# Tuning a nanobody against a DUF4054 protein

The starting design is a 118-residue nanobody that lies across a helical face of a DUF4054 domain-containing protein from Bacillota. All structures and outcomes here are computer predictions, not measurements.

Target: MVYVDSTYYTNNYGGKLVKSDDFIRLSSMATAYINQITMGRITDDVIDPVKMATCAVMDELFKQEKGPEIASESAGKESRSYVASGKSNEQKLNEAARVWLASTGLLYRGLE

Starting nanobody: QVQLQESGGGLVQAGGSLRLSCAASGTISNLDFRGWYRQAPGKEREFVATITRQGNTFYADSVKGRFTISRDNAKNTVYLQMNSLKPEDTAVYYCAVIELGFSFRYYWGQGTQVTVSS

Co-folded model of the target and the binder:
Amino acid sequence: MVYVDSTYYTNNYGGKLVKSDDFIRLSSMATAYINQITMGRITDDVIDPVKMATCAVMDELFKQEKGPEIASESAGKESRSYVASGKSNEQKLNEAARVWLASTGLLYRGLE
Amino acid sequence: QVQLQESGGGLVQAGGSLRLSCAASGTISNLDFRGWYRQAPGKEREFVATITRQGNTFYADSVKGRFTISRDNAKNTVYLQMNSLKPEDTAVYYCAVIELGFSFRYYWGQGTQVTVSS
Repeated sequence: MVYVDSTYYTNNYGGKLVKSDDFIRLSSMATAYINQITMGRITDDVIDPVKMATCAVMDELFKQEKGPEIASESAGKESRSYVASGKSNEQKLNEAARVWLASTGLLYRGLE
Repeated sequence: QVQLQESGGGLVQAGGSLRLSCAASGTISNLDFRGWYRQAPGKEREFVATITRQGNTFYADSVKGRFTISRDNAKNTVYLQMNSLKPEDTAVYYCAVIELGFSFRYYWGQGTQVTVSS
């Protein structure tokens, strides 16, 4: 079960990164992440923030599957290094979800 | 720490088949997706196939009907059966484990080269 469909993503959230071919996969992954960090406590009274958080997590998952950004070398060379931002992939996902869920009480204690 | 080891890549004629394997070592939570991604020279890494722990599968349109993803949870291994290979399938294929348990993590293999000659 997923919280959002492609119409919600495009029209309500205004998403542009996740295309139809990737939607079901990424919405399934984002839903699993949201359920984990909320400990399955989602109810109808907070469903709208949850839908927005799901969309935000989908965008972040899409970005992460493109691979890490090159931190130390760029033009003309193949180089693999970690992202220079200092944030882990988990921190970026958590921050994407917190934009929408922080005021809901669903993230009590959080995973961090 | 999870480590991933891909195998099964190589050179094959167009129309041929290859089977990729990816064995994971280390402890992975009970909630994970396993997948295959590929990267051709000068292109971004692209999604190929993903399978949930329960066995639900997702495929890129370019490989539907030709590629089959499967997993053996007891062996901690994911497979990609690639049939009817085309020169356009030439790429480095990366195994991924997407851990969704206590914390979200992508684990990536080092990649295995698949080359399809015409």

Numbering runs sequentially along each chain rather than following an antibody scheme. The binder's Phe47 (framework) rests on target Arg25, and Phe58 (CDR2) on Ile24 and Arg25. Its Phe33 (CDR1) and Ile98 (CDR3) share target Met29. Further along CDR3, Phe104 packs against target Tyr33, Leu61 and Leu93, Tyr106 meets Gln64, and the Gly101 backbone hydrogen-bonds to Gln36. In the framework, Tyr37 hydrogen-bonds to target Glu65, while Asp61 sits near the like-charged target Asp21.

Swaps are always in the binder. Each trial is compared with the baseline, the best design so far, and its swaps are dropped unless they improve on it.

## Trial 1: Phe33Met + Ser103Thr

Phe33Met + Ser103Thr leaves predicted binding about unchanged. The pose shifts, but methionine still packs on target Met29, suggesting that a flexible hydrophobic chain can substitute here. CDR3 position 103 only grazes target Glu90 either way.

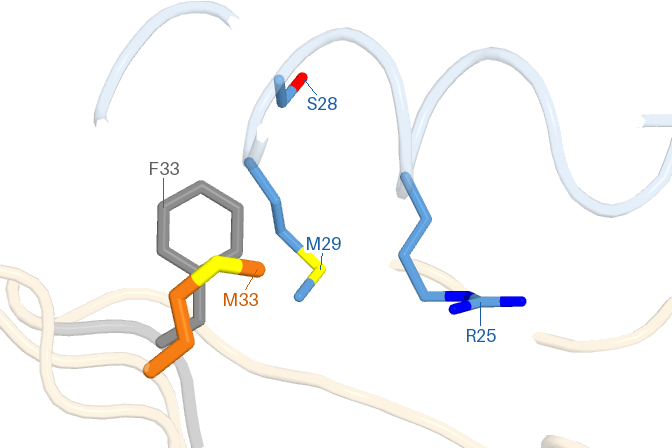
Phe33Met near target Arg25, Ser28 and Met29, with the old side chain gray, the new one orange and target residues blue. The close-ups each come from a single predicted structure, whose polar contacts are dashed; a bond that most other predictions lack is treated as absent in the text.

## Trial 2: Phe33Tyr + Thr50Tyr

Phe33Tyr + Thr50Tyr is predicted to bind worse. No reliable pose emerges. Thr50 in CDR2 only brushes target Arg25 in the baseline, so a large ring there, plus a hydroxyl at 33, may crowd the interface.

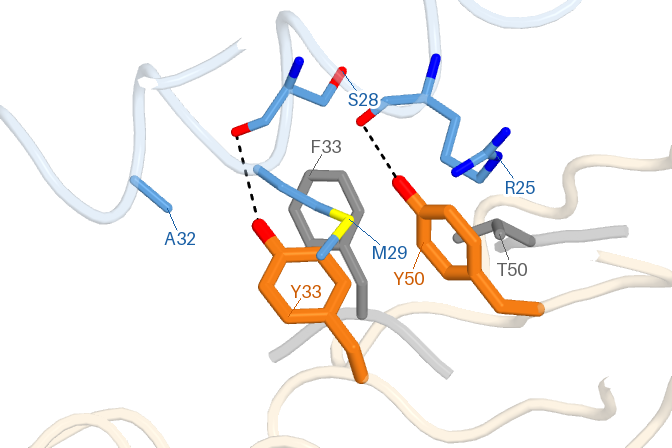
Phe33Tyr + Thr50Tyr near target Arg25, Ser28, Met29 and Ala32.

## Trial 3: Thr52Asp + Leu100Ile + Tyr106Trp

Thr52Asp + Leu100Ile + Tyr106Trp is predicted to bind far better and becomes the baseline. In CDR3, Ile100 packs against target Ala32, Tyr33 and Gln36, where leucine made only glancing contact. Trp106 keeps the packing on target Gln64, adds a hydrogen bond to it and reaches Glu65.

The pose shifts, bringing framework Arg45 onto target Lys66 and Trp108 onto Gly67 and Pro68. Position 52 in CDR2 has no lasting contact, so the CDR3 swaps are the likelier contributors, though neither is isolated.

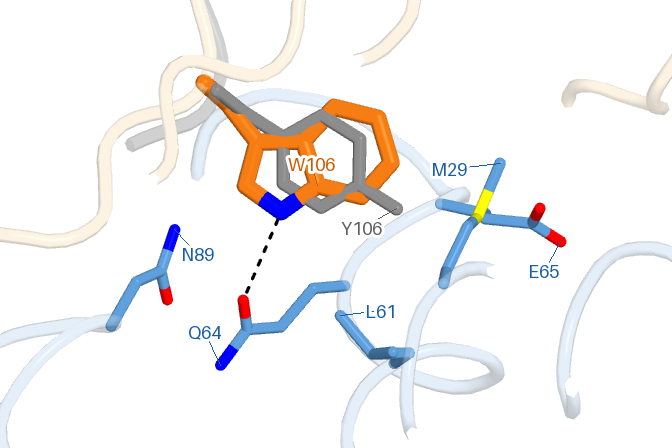
Tyr106Trp near target Met29, Leu61, Gln64, Glu65 and Asn89.

## Trial 4: Phe33Met + Thr50Val + Phe104Arg

Phe33Met + Thr50Val + Phe104Arg is computed to be highly unfavorable. The binder finds no dependable placement. Since Met33 was tolerated earlier, suspicion falls more on arginine, which brings charge to the largely hydrophobic site around target Tyr33, Leu61 and Leu93.

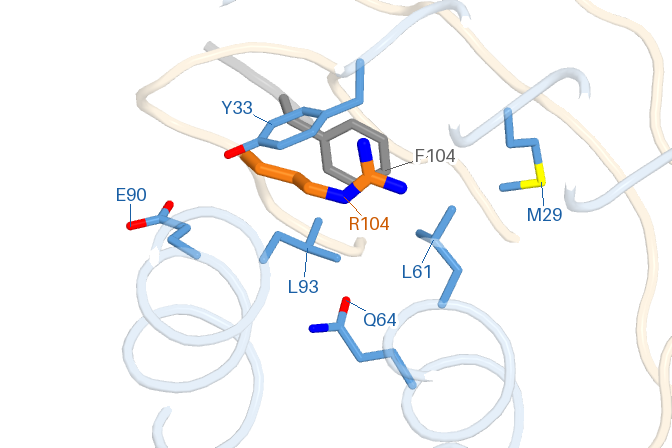
Phe104Arg near target Tyr33, Leu61, Glu90 and Leu93.

## Trial 5: Phe58Tyr + Phe102Pro

Phe58Tyr + Phe102Pro outperforms the baseline in silico, and both swaps are kept. Tyr58 covers target Ile24, Arg25 and Ser28 as phenylalanine did. Pro102 skims target Gln36, replacing a ring with no stable contact. These small differences hardly explain the gain, though proline may stiffen CDR3.

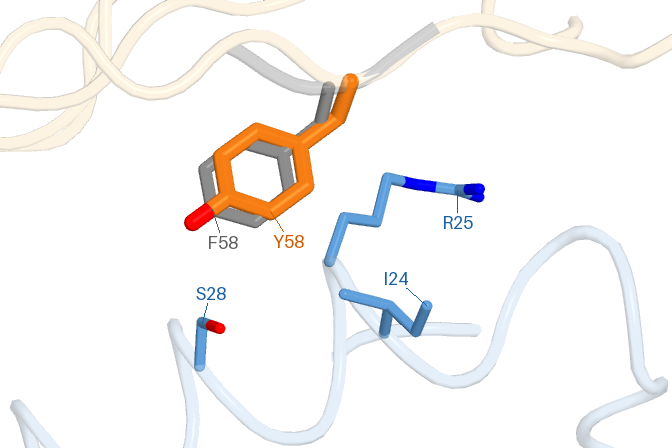
Phe58Tyr near target Ile24, Arg25 and Ser28.

## Trial 6: Tyr58His + Phe104His

Tyr58His + Phe104His is predicted to weaken binding. His58 loses target Ser28. His104 gains a hydrogen bond to target Gln64 and packing on Asn89, but leaves Tyr33 and Leu61. Smaller, more polar rings apparently cover these surfaces less well.

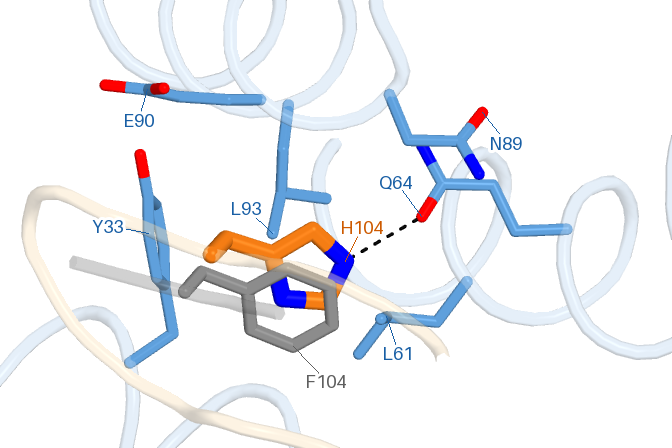
Phe104His near target Tyr33, Leu61, Gln64, Asn89, Glu90 and Leu93.

## Trial 7: Phe104Leu + Trp106Leu

Phe104Leu + Trp106Leu underperforms badly in silico. The pose becomes uncertain. Leucine is hydrophobic, but it lacks both rings' broad faces and cannot supply tryptophan's hydrogen bond to target Gln64.

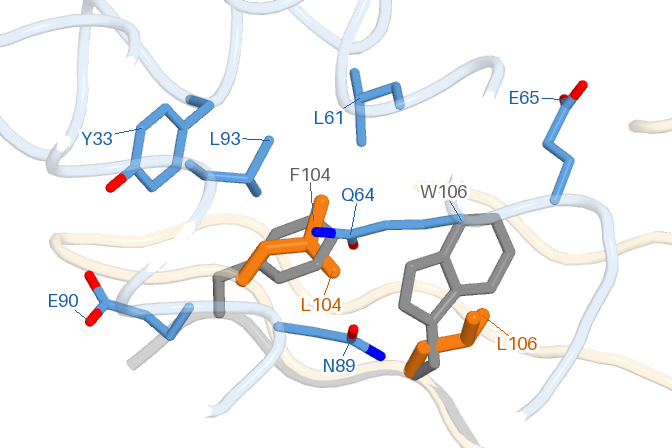
Phe104Leu + Trp106Leu, laid onto the baseline pose, near target Tyr33, Leu61, Gln64, Glu65 and Leu93.

## Trial 8: Ile98Thr + Ile100Tyr + Phe104Tyr

Ile98Thr + Ile100Tyr + Phe104Tyr is predicted to bind far worse. Thr98 nearly lets go of target Met29, and Tyr100 keeps target Gln36 but loses Ala32. Tyr104 retains its neighbors, although its hydroxyl may be costly to bury. New contacts elsewhere do not appear to compensate.

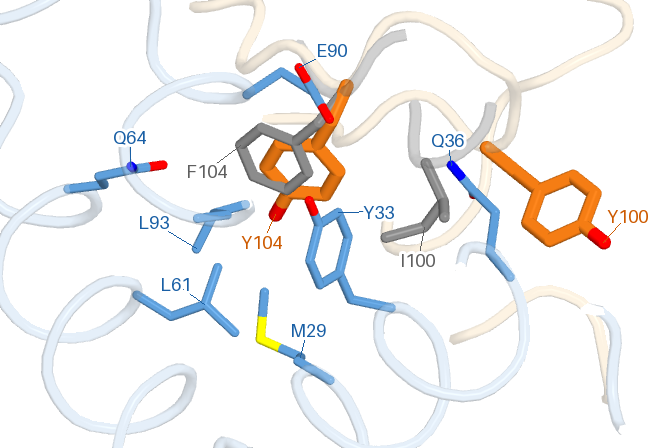
Phe104Tyr + Ile100Tyr, with the old binder laid onto the new pose, near target Tyr33, Gln36, Leu61 and Leu93.

## Trial 9: Ile100Val + Phe104Gly

Ile100Val + Phe104Gly is computed to be strongly unfavorable. No convincing pose remains. Valine shortens the side chain facing target Ala32 and Gln36, while glycine removes the ring at 104 altogether, probably the greater loss.

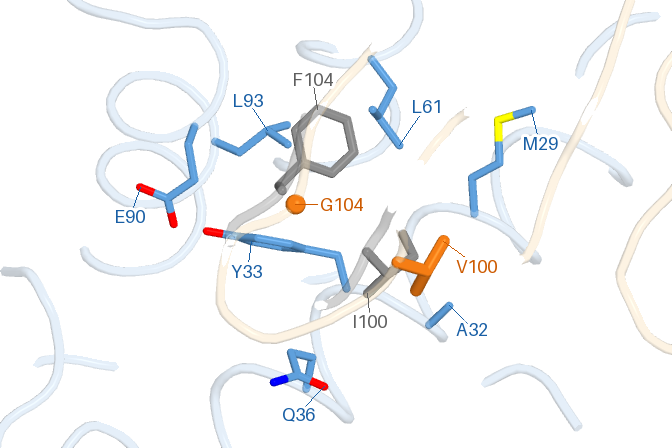
Phe104Gly + Ile100Val, laid onto the baseline pose, near target Ala32, Tyr33, Gln36, Leu61 and Leu93.

## Trial 10: Asp32Asn + Ile98Val + Glu99Leu

Asp32Asn + Ile98Val + Glu99Leu is predicted to bind worse. Binder positions 32 and 99 make no consistent contact before or after. Valine, one carbon shorter, scarcely reaches target Met29, echoing Thr98. Binder Asp61 also loses a backbone hydrogen bond to target Asp21.

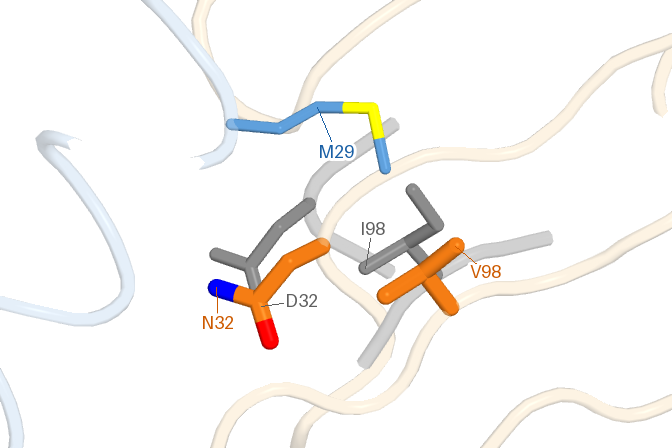
Ile98Val + Asp32Asn, with target Met29.

## Trial 11: Phe33Ile + Ile100Leu

Phe33Ile + Ile100Leu is predicted to weaken binding greatly. Ile33 holds target Met29 but drops Ser28, and Leu100 only brushes target Ala32 and Gln36. Leucine and isoleucine are isomers, so the looser contact at 100 suggests that branching matters.

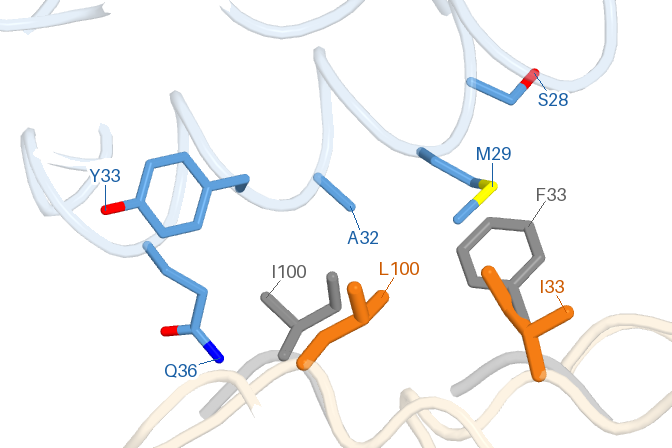
Ile100Leu + Phe33Ile near target Ser28, Met29, Ala32 and Gln36.

## Trial 12: Phe33Leu + Ile98Phe

Phe33Leu + Ile98Phe underperforms by a wide margin in silico. Phe98 extends beyond target Met29 to Leu61 and Leu93, but Leu33 gives up target Ser28. The pose shifts, and Ile100 loses target Gln36. Either swap could be responsible.

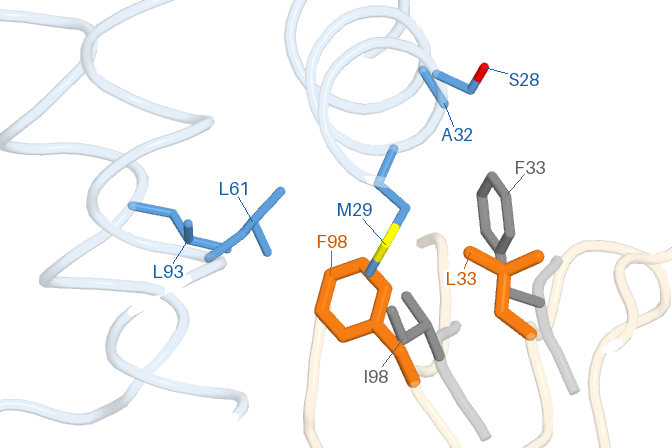
Phe33Leu + Ile98Phe near target Ser28, Met29, Leu61 and Leu93.

## Trial 13: Phe33Tyr + Thr50Pro + Tyr58Trp

Phe33Tyr + Thr50Pro + Tyr58Trp is predicted to bind much worse. The binder's new Tyr33 hydrogen-bonds to target Ser28, and Pro50 packs on target Arg25. However, Trp58 only skims target Ile24, Arg25 and Ser28, and binder Asp61 leaves target Asp21. Tryptophan may be too bulky, and proline may distort its strand.

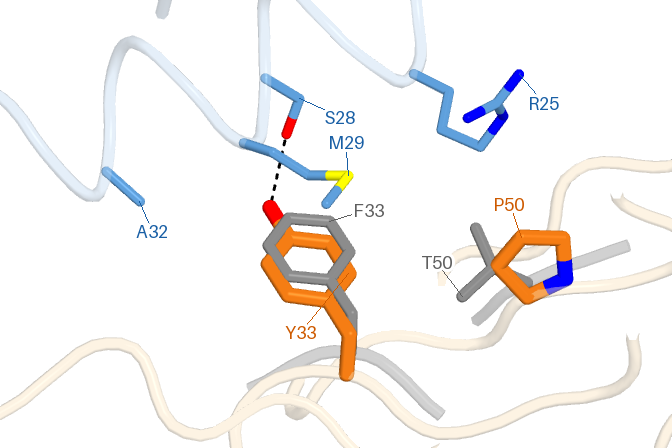
Phe33Tyr + Thr50Pro near target Arg25, Ser28, Met29 and Ala32.

## Trial 14: Ile98Leu + Ile100Gln

Ile98Leu + Ile100Gln is computed to be unfavorable. Leu98 preserves the packing on target Met29, but polar Gln100 sits loosely against target Ala32 and Gln36, making it the likelier cause. Phe104 also slips off target Leu61 and Glu90.

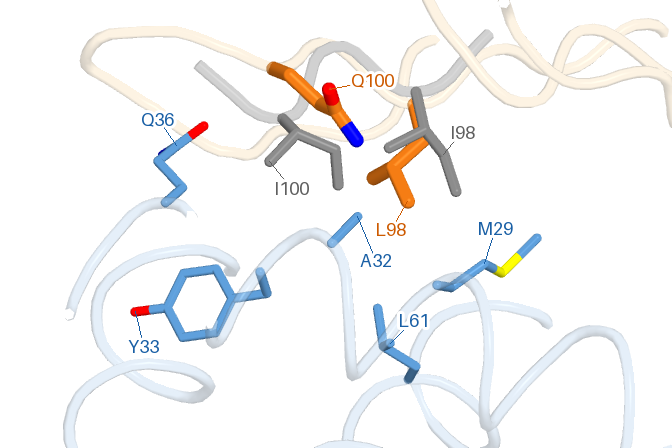
Ile100Gln + Ile98Leu near target Met29, Ala32, Gln36 and Leu61.

## Trial 15: Phe33Arg + Gly101Arg + Phe104Ile

Phe33Arg + Gly101Arg + Phe104Ile underperforms severely in silico. Arg33 hydrogen-bonds to target Ser28 and the Arg25 backbone, Arg101 packs on target Gln36 in place of Ile100, and Ile104 keeps most of the ring's partners. The added bonds may not repay the cost of partly burying charge and losing two rings.

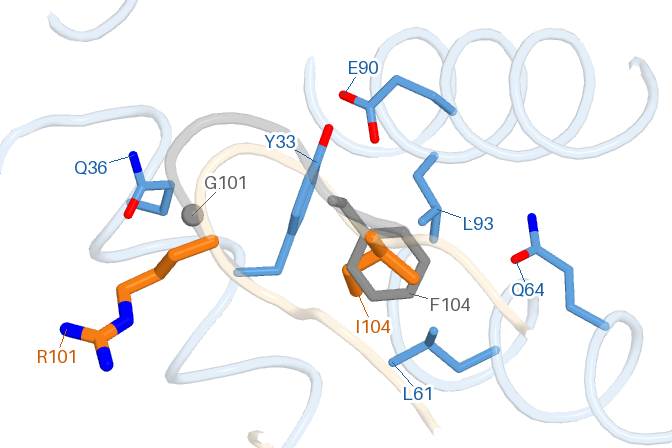
Phe104Ile + Gly101Arg near target Tyr33, Gln36, Leu61, Glu90 and Leu93.

## Trial 16: Tyr58Phe + Ile100Met

Tyr58Phe + Ile100Met performs about level with the baseline in silico and is not kept. Phe58 covers the same residues, so the hydroxyl seems dispensable. Met100 trades target Gln36 for Met29 and Tyr33 while keeping Ala32, apparently an even exchange.

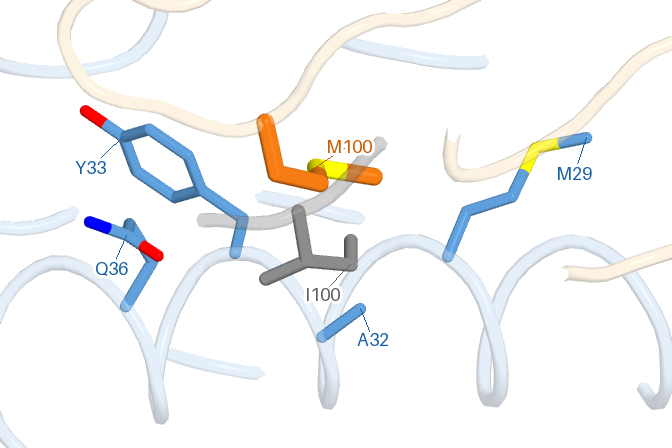
Ile100Met near target Met29, Ala32, Tyr33 and Gln36.

## Trial 17: Leu31Asn + Ile98Phe

Leu31Asn + Ile98Phe is predicted to strengthen binding and becomes the baseline. Phe98 again spans target Met29, Leu61 and Leu93. Phe104 yields those leucines and moves onto target Gln36 and Ile37, so the two rings cover more surface together. In CDR1, Phe33 gains target Ala32, which Asn31 lightly touches.

The contrast with trial 12 suggests that Leu33 was the liability there, although Asn31 may also help here.

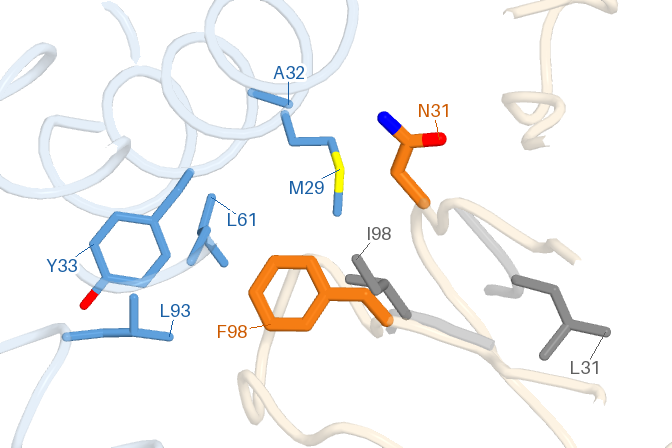
Ile98Phe + Leu31Asn near target Met29, Ala32, Leu61 and Leu93.

## Trial 18: Asn31Ile + Phe104Tyr

Asn31Ile + Phe104Tyr is predicted to bind far worse. Ile31 and Phe33 both lose touch with target Ala32. Tyr104 keeps its packing but loses a backbone hydrogen bond to target Glu90. As in trial 8, the hydroxyl may suit this site poorly.

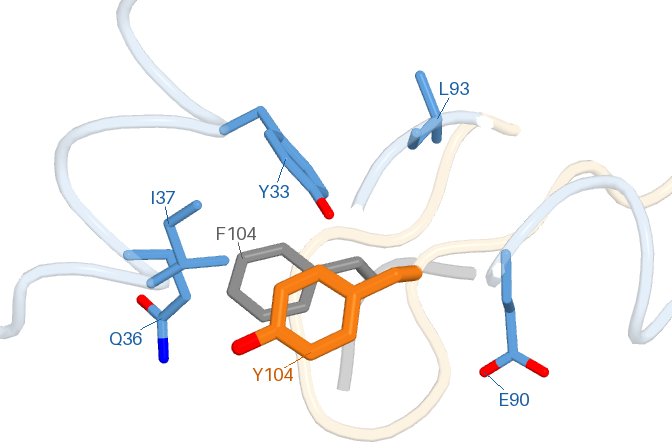
Phe104Tyr near target Tyr33, Gln36, Ile37 and Glu90.

## Trial 19: Gly101Val + Ser103Tyr + Arg105Tyr

Gly101Val + Ser103Tyr + Arg105Tyr is computed to be very unfavorable. Val101 packs more closely on target Gln36, and Tyr103 still only grazes target Glu90. Tyr105 loses arginine's light contact with that glutamate, and the Phe104 backbone bond to it disappears. Replacing glycine may strain the loop, and losing the positive charge may also hurt.

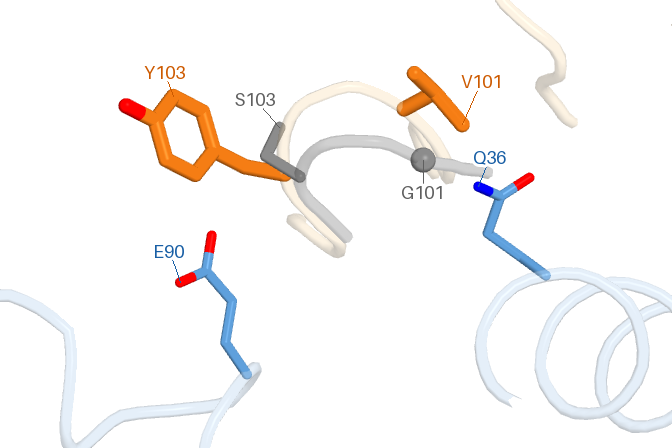
Gly101Val + Ser103Tyr near target Gln36 and Glu90.

## The resulting design

The best design comes from trial 17 and carries Leu31Asn + Thr52Asp + Phe58Tyr + Ile98Phe + Leu100Ile + Phe102Pro + Tyr106Trp. It is predicted to bind far better than the start, with a confidently modelled interface.

Final nanobody: QVQLQESGGGLVQAGGSLRLSCAASGTISNNDFRGWYRQAPGKEREFVATIDRQGNTYYADSVKGRFTISRDNAKNTVYLQMNSLKPEDTAVYYCAVFEIGPSFRWYWGQGTQVTVSS

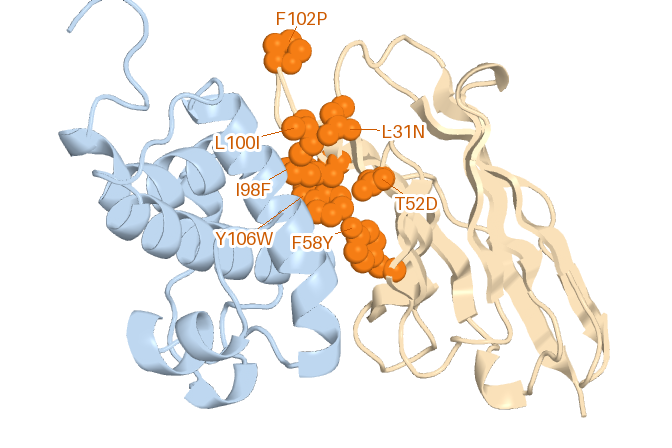
The final complex, with the target pale blue, the binder pale orange and side chains that differ from the start as orange spheres.

## What this target wants

The predictions favor broad hydrophobic coverage from CDR3: Phe98 on target Met29, Leu61 and Leu93, and Phe104 on target Tyr33, Gln36, Ile37 and Glu90. Every variant replacing Phe104 fares worse in silico, though each carries other swaps too. Position 100 suits isoleucine or perhaps methionine against target Ala32, and Trp106 combines packing with a hydrogen bond to target Gln64.

Outside CDR3, they favor Phe33 over target Ser28, Met29 and Ala32, and tyrosine or phenylalanine at 58 over Ile24, Arg25 and Ser28. Framework Phe47 supports the interface at target Arg25, as do Tyr37 and Trp108 at Glu65.

The predictions argue against shrinking 98, putting polar or charged groups at 100 or 104, branched aliphatic chains at 33 and, more tentatively, replacing Thr50 or Gly101. Extra hydrogen bonds do not appear to make up for lost hydrophobic fit.